# A nanobody against a DUF7674 protein, change by change

Our target was a DUF7674 domain-containing protein from Bacteroidota, and the sequence we follow may be just one domain of it. Its binding site lay mostly on helices, with a short stretch of loop near the end of the chain. All the structures and outcomes here are model predictions, plausible but never measured.

Target sequence: MRNQVKTASSKAIQFAEITKNLIRKGNIARAKRCLGIAEQMLKSGNAETKNAISNIYVFSVSTFMEIHKCTIANLFPPMLRKEYIAQVNASGV

Starting nanobody: QLQLVESGGGLVQAGGSMRLSCAASRNVDISFAGWHRQAPGKQRELVAKIGDGTTNYYDSVKGRFTISRDNTKNTVYLQMNSLKVEDTAVYYCAALIRSTWFTYWGQGTQVTVSS

A model of the two together, with the target as the first chain:
Amino acid sequence: MRNQVKTASSKAIQFAEITKNLIRKGNIARAKRCLGIAEQMLKSGNAETKNAISNIYVFSVSTFMEIHKCTIANLFPPMLRKEYIAQVNASGV
Amino acid sequence: QLQLVESGGGLVQAGGSMRLSCAASRNVDISFAGWHRQAPGKQRELVAKIGDGTTNYYDSVKGRFTISRDNTKNTVYLQMNSLKVEDTAVYYCAALIRSTWFTYWGQGTQVTVSS
């Protein structure tokens, strides 16, 4: 039995690793479902959840996609894609 | 079980310099690494990243901060020069490990820049 307190950060870390593993295994249909869930969490989540998706999930999945030569434009839904572009273009200081 | 441990943070006067280190707990090949920061009341933001043949610095720190990687020591560094009060934040390192493809995150180290 897993007996731990889950934070938005720890959940986002685990969720990013699940999504990356599905991409590695070629299960693009399930990977897209995971990306869709993350999209909804960024859209409708509380502030802690939105920050975790932006700064942990998107960073982790997008750096993996860059190395794996995945086409982010074909996989990222609109809000995740907007966040990725922001991370590539500026630090937001 | 791999851990990233940040060190080197603390209090520094504006205009000063500080070097942050982020060491992996065992011998690994770091594929991508990055430094993020979160100032009080603000969202976490990417500061610098280093990957396979690329190094990116975001505009607010360009020319002042340098990210580097020493894979023989399993360590990522952030050299911060010409520090400003606006650089005050908790700094987190992240590393994508090639053998696992897992991204590990440090616990954060506080940097405080006083005027």
């Amino acid at each position: 039995m897993r007996n731990q307190v889950k934070t938005a950060s720890s959940k986002a870390i685990q969720f990013a690793e699940i999504t990356k593993n599905l991409i590695r295994k070629g299960n693009i249909a399930r990977a897209k479902r995971c990306l869709g869930i993350a999209e909804q969490m960024l859209k409708s989540g509380n502030a802690e959840t939105k920050n975790a998706i932006s700064n942990i999930y998107v960073f982790s999945v997008s750096t993996f996609m860059e190395i794996h030569k995945c086409t982010i434009a074909n996989l990222f839904p609109p809000m995740l894609r907007k966040e990725y572009i922001a991370q590539v273009n500026a630090s937001g200081v | 079980q791999l851990q990233l441990v940040e060190s080197g943070g603390g209090l520094v006067q504006a205009g000063g310099s500080m070097r942050l280190s982020c060491a992996a707990s065992r011998n690994v090949d770091i594929s991508f690494a990055g430094w993020h920061r979160q100032a009080p009341g603000k969202q976490r933001e990417l500061v610098a990243k280093i990957g396979d043949g690329t190094t990116n610095y975001y505009d607010s720190v360009k020319g002042r901060f340098t990210i580097s990687r020493d894979n023989t020591k399993n360590t990522v560094y952030l050299q911060m020069n010409s520090l400003k009060v606006e650089d005050t934040a908790v700094y987190y390192c992240a590393a994508l490990i090639r053998s696992t493809w897992f991204t590990y995150w440090g616990q954060g180290t506080q940097v405080t820049v006083s005027s």

Residues are numbered sequentially along each chain, without an antibody numbering scheme. At the start, the nanobody's H36, L46, A94 and W105 gathered around target F59, while its F32 and L96 leaned on target I67. Its CDR3 loop hydrogen-bonded to target E17, K20 and S60. Each candidate was built on the best design so far, the baseline, and compared with it. All changes were in the nanobody.

## 1. S31→F + F32→W

Let's begin in CDR1, where S31 grazed target I67 and F32 rested against target T63 and I67. With both enlarged, predicted affinity fell, and the baseline stayed. The model could not place this candidate reliably, so crowding against the helix is only a guess.

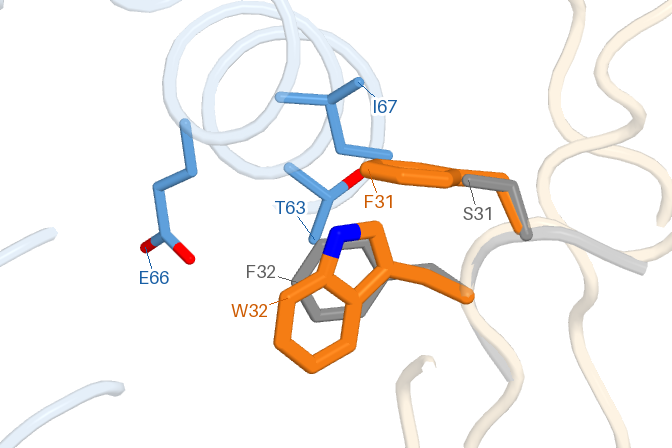
S31→F + F32→W overlaid on the baseline pose, with old side chains gray, new ones orange, and target T63, E66 and I67 blue. Dashes in these pictures mark polar contacts in a single prediction; the text goes by what most predictions agree on, which may be fewer bonds.

## 2. Y58→L + A94→V

In CDR2, Y58 just reached target A90, while A94 in CDR3 sat against target F59. This candidate came out far behind in the prediction and was dropped. No dependable pose emerged. Valine may have been too bulky beside F59, or the tyrosine ring may have been missed.

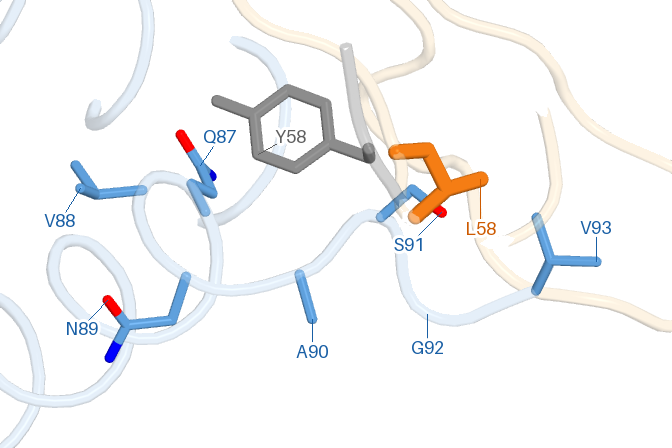
Y58→L overlaid on the baseline pose, beside target Q87 through V93.

## 3. T103→A

T103 in CDR3 hydrogen-bonded to target K20 and S60 and, through its backbone, to target E17. Alanine was predicted to diminish binding sharply, and left the pose uncertain. It lacks threonine's hydroxyl, so the likely cost was the bonding to K20 and S60.

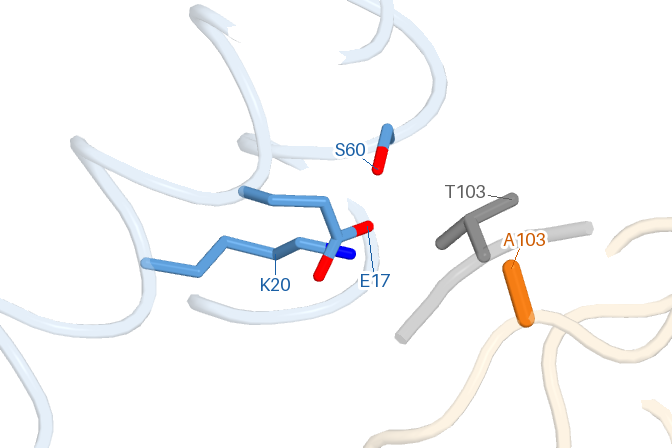
T103→A with target E17, K20 and S60.

## 4. I97→S + W101→G

Also in CDR3, I97 had no consistent partner, whereas W101 lay against target R24, F64 and I67 and made a backbone hydrogen bond to target K20. Predicted affinity rose greatly, and both changes entered the baseline.

G101 kept the backbone bond, and S97 still had no regular contact. Elsewhere, nanobody K62 gained a hydrogen bond to the backbone of target S91, and nanobody L96 reached target T63. Perhaps removing the large ring let the nanobody settle more closely, although serine could also have helped the loop.

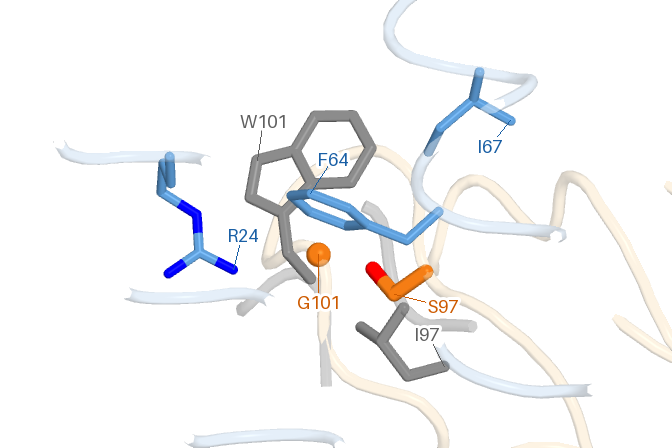
I97→S + W101→G with target R24, F64 and I67.

## 5. F102→L

Next door, the ring of F102 lay against target E17. The leucine version underperformed badly in silico, so phenylalanine stayed. Leucine still touched E17, which means the contacts alone don't explain the loss. A broad, flat ring may simply have supported this part of CDR3 better.

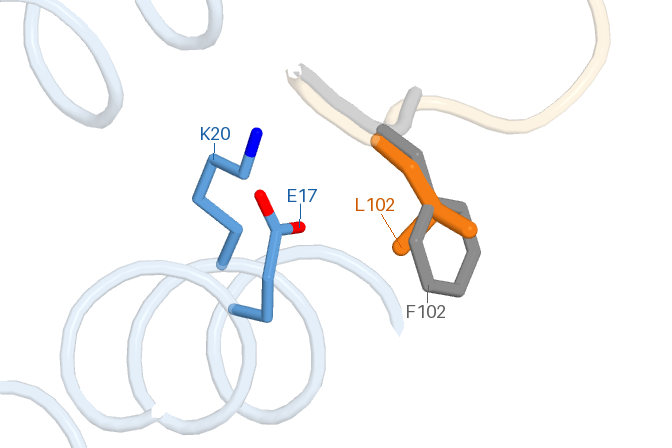
F102→L beside target E17 and K20.

## 6. R98→W + T103→L

R98 only brushed target I67, while T103 held its hydrogen bonds to target E17, K20 and S60. In the prediction, this pair scored far below the baseline, with no trustworthy pose. Leucine, like alanine, has no hydroxyl, which could account for the loss without any effect from the tryptophan.

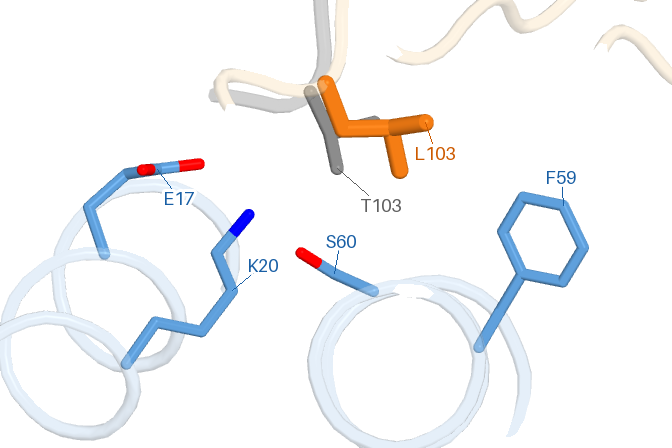
T103→L among target E17, K20, F59 and S60.

## 7. A94→F + L96→V

Here one side chain grew and another shrank: A94 had touched target F59, and L96 had touched target T63 and I67. Predicted affinity fell steeply, and neither change was kept. The pose was unresolved. As in candidate 2, a larger residue at 94 may have lacked room, though shortening L96 could also have cost packing.

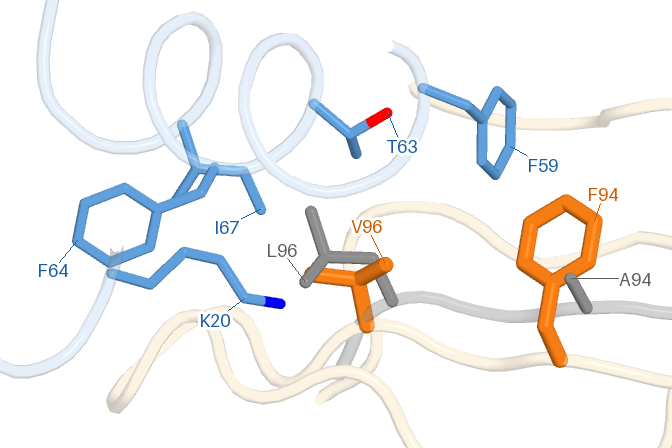
A94→F + L96→V with target F59, T63, F64 and I67.

## 8. F32→L + Y58→A

In this baseline, F32 spanned target T63, E66 and I67, and Y58 had no lasting contact. The candidate came out far behind in the prediction.

L32 retained T63 and I67 but lost E66, and A58 skimmed target A90. Nanobody K49 gained a salt bridge to E66, while K62 lost its bond to target S91. Removing the rings probably loosened the fit, though we can't divide the cost between them.

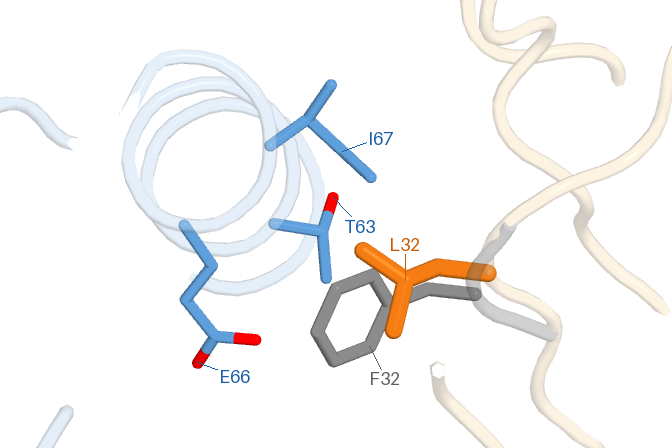
F32→L against target T63, E66 and I67.

## 9. N56→Y + T100→V

N56 in CDR2 touched target V88 and hydrogen-bonded to its backbone, and T100 lightly met target R24. Together, the changes were predicted to diminish binding greatly.

Y56 still touched V88 but made no hydrogen bond, and the bond from nanobody K62 to target S91 vanished too. V100 gained a backbone hydrogen bond to R24. Plausibly, the bulky tyrosine disturbed the fit near the target's loop by more than that gain could repay.

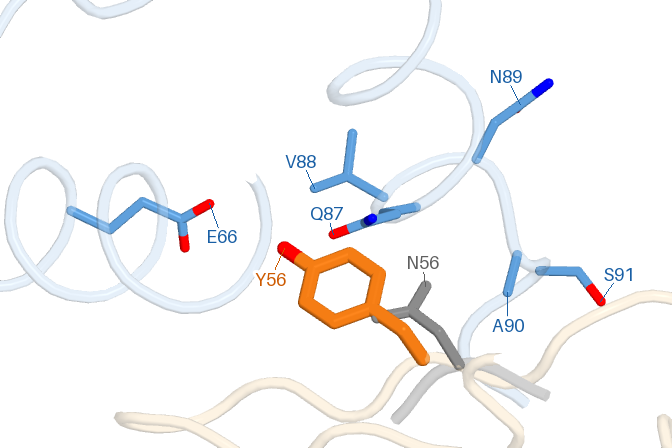
N56→Y near target E66 and Q87 through S91.

## 10. K49→R

K49 in CDR2 lay along target F59. Arginine outperformed it in silico and joined the baseline. R49 preserved the F59 contact and added a salt bridge to target E66. Both side chains are positive, so the advantage probably came from arginine's longer reach and its flat guanidinium group, which pairs well with a carboxylate.

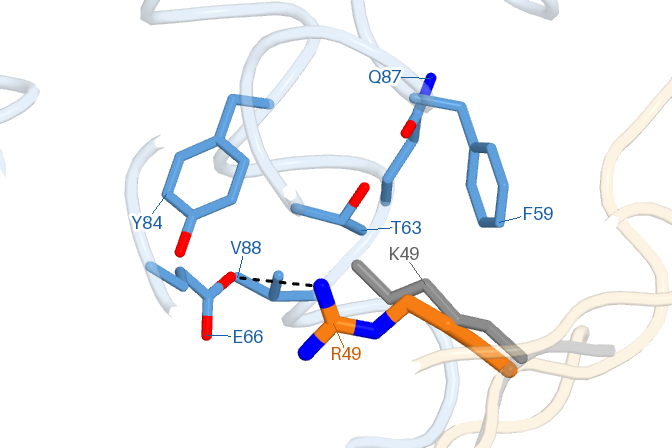
K49→R with target F59, T63, E66 and Y84.

## 11. G34→M + T103→Y

G34 in CDR1 had only a glancing contact with target F59, and T103 was bonded to target E17, K20 and S60. Predicted affinity fell a long way, and the model found no convincing arrangement. Tyrosine has a hydroxyl, but probably carried it too far out to stand in for threonine. Methionine's share is unknown.

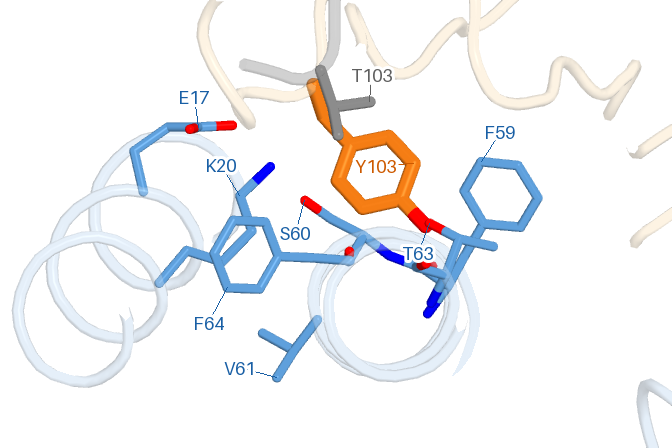
T103→Y overlaid on the baseline pose, near target E17, K20, F59 and S60.

## 12. R49→H + L96→Y

R49 touched target F59 and paired with target E66, while L96 rested on target T63 and I67. This candidate underperformed the baseline by a wide margin in silico. Its placement was unreliable, but the short, mostly neutral histidine would be expected to lose the salt bridge, and tyrosine may have crowded the helix.

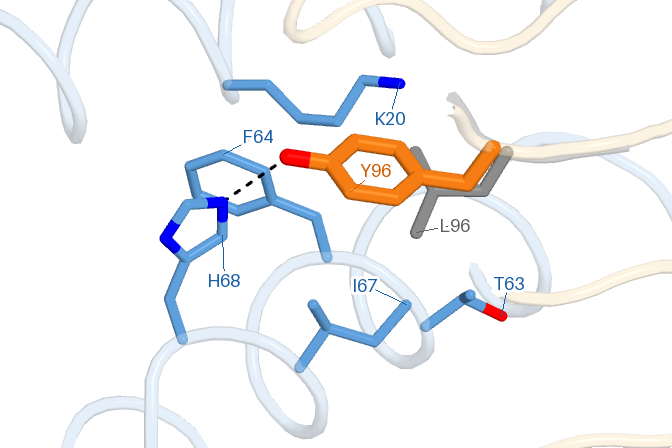
L96→Y beside target T63, F64, I67 and H68.

## 13. R49→H

Now take the histidine alone, again replacing the arginine that met target F59 and E66. It scored far below the baseline in the prediction.

H49 still touched F59, but the salt bridge was gone. Nanobody N56 also lost its bond to target V88, and A94 its packing against F59. Length and charge therefore seemed to matter at 49. Since a pose survived here, L96→Y probably added trouble in candidate 12.

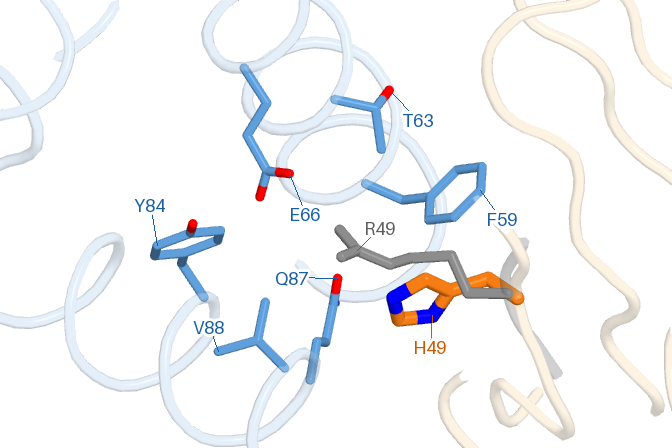
R49→H with target F59, E66 and V88.

## 14. R49→Y + L96→R

This pair put a ring where R49 met target F59 and E66, and a charge where L96 met target T63 and I67. It was predicted to diminish binding severely, and no clear pose was found. Tyrosine cannot form the salt bridge, and arginine may have been poorly suited to a largely nonpolar patch.

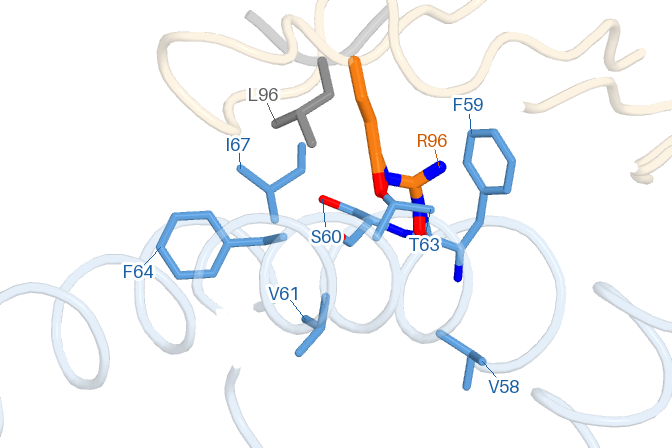
L96→R near target F59, T63, F64 and I67.

## 15. G34→V + N56→V

G34 scarcely reached target F59, while N56 touched target V88 and bonded to its backbone. With valine at both positions, the candidate came out ahead in the prediction and became the baseline.

V34 now packed against F59, and V56 exchanged the V88 contacts for packing on target A90. Nanobody H36 and L46 left F59, and L46 lost a backbone hydrogen bond to target N55. Compact nonpolar side chains may have filled space well enough to offset those losses, but neither valine can take the credit alone.

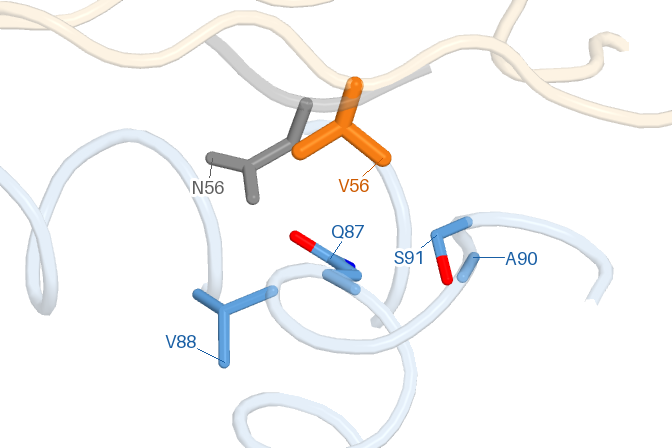
N56→V beside target Q87, V88, A90 and S91.

## 16. V34→W + V56→N

Those valines sat against target F59 and A90, respectively. When the first became tryptophan and the second returned to asparagine, predicted affinity fell sharply, so both valines stayed. There was no reliable pose to inspect. Earlier baselines had accommodated N56, making an oversized residue at 34 the likelier cause.

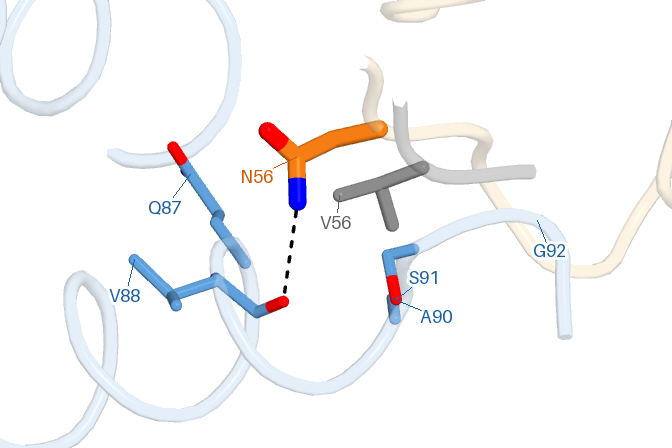
V56→N with target Q87, V88, A90, S91 and G92.

## 17. T103→Q

What about another polar side chain in place of T103, the partner of target E17, K20 and S60? Glutamine underperformed heavily in silico, with no settled pose. It can form hydrogen bonds, but it is longer and more flexible, which suggests that the exact placement of threonine's hydroxyl mattered.

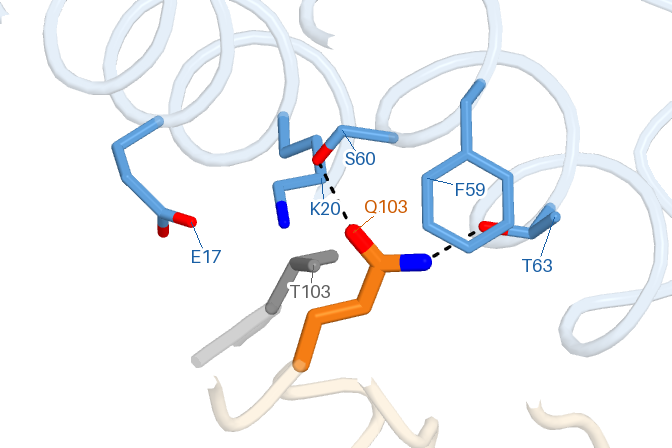
T103→Q among target E17, K20, F59, S60 and T63.

## 18. R49→K + Y58→L

R49 paired with target E66. By now, Y58 lay against target Q87 and A90 and hydrogen-bonded to the Q87 backbone. The candidate came out far behind in the prediction, and its pose was uncertain.

Lysine had already trailed arginine, but less dramatically. Leucine offers neither tyrosine's ring nor its hydroxyl, so the change at 58 probably deepened the loss.

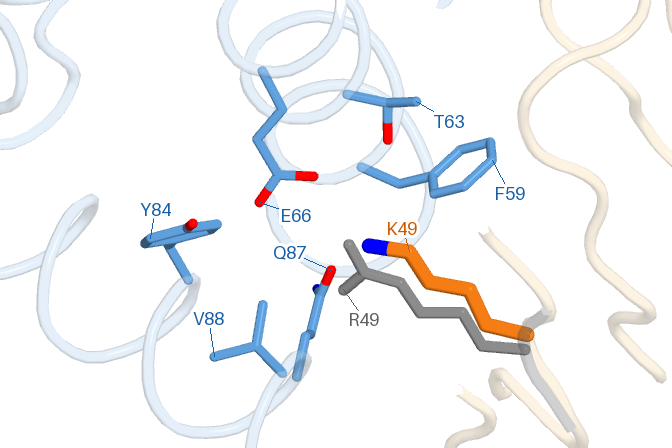
R49→K with target F59, E66 and Q87.

## 19. V56→T + T103→F

V56 rested on target A90, and T103 kept its bonds to target E17, K20 and S60. The modelled candidate scored far below the baseline and could not be positioned with confidence. Phenylalanine is large and has no hydroxyl, so it is the likelier cause, though threonine at 56 was never tried alone.

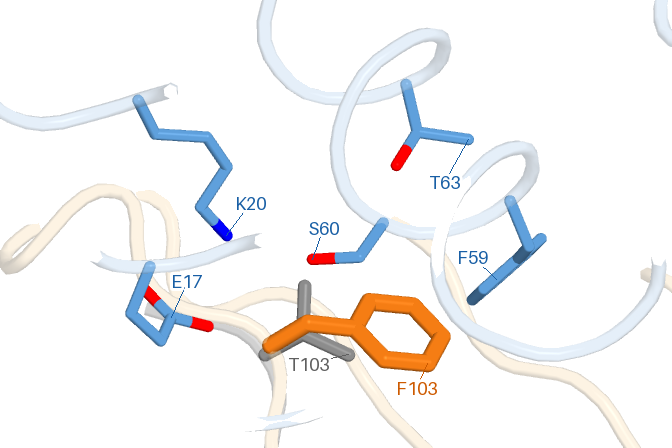
T103→F overlaid on the baseline pose, near target E17, K20, F59 and S60.

## What this target wants from a binder

The best design was candidate 15, carrying G34→V + K49→R + N56→V + I97→S + W101→G. It far outperformed the starting nanobody in silico, and its interface was modelled with confidence.

Its sequence: QLQLVESGGGLVQAGGSMRLSCAASRNVDISFAVWHRQAPGKQRELVARIGDGTTVYYDSVKGRFTISRDNTKNTVYLQMNSLKVEDTAVYYCAALSRSTGFTYWGQGTQVTVSS

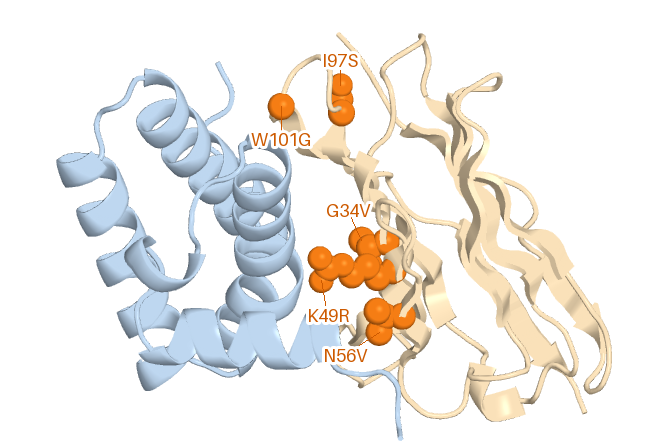
The whole final complex, with the target pale blue, the nanobody pale orange, and side chains that differ from the start as orange spheres.

So what should we take away? First, the predictions favored precise polar contacts: threonine at nanobody position 103 for target K20 and S60, its backbone bonded to E17, and arginine at 49 for target E66. Beside the threonine, they preferred phenylalanine to leucine at 102.

Second, they favored closely fitted nonpolar packing on the helices. Nanobody F32, V34 and W105 surrounded target F59, while F32 and L96 covered target T63 and I67. Toward the target's loop, the best design used V56 against A90, Y58 against Q87 and A90, and K62 against S91. Its framework also met target N51 and N55, but no framework position, including K62 and W105, was varied.

Finally, the predictions argued against replacing T103 or removing the charge at 49. More tentatively, because these changes came in pairs, they disfavored large residues at 34, 56 and 94, and replacements for F32, Y58 or L96. They also preferred glycine at 101 with serine at 97, even though the original tryptophan touched more of the target.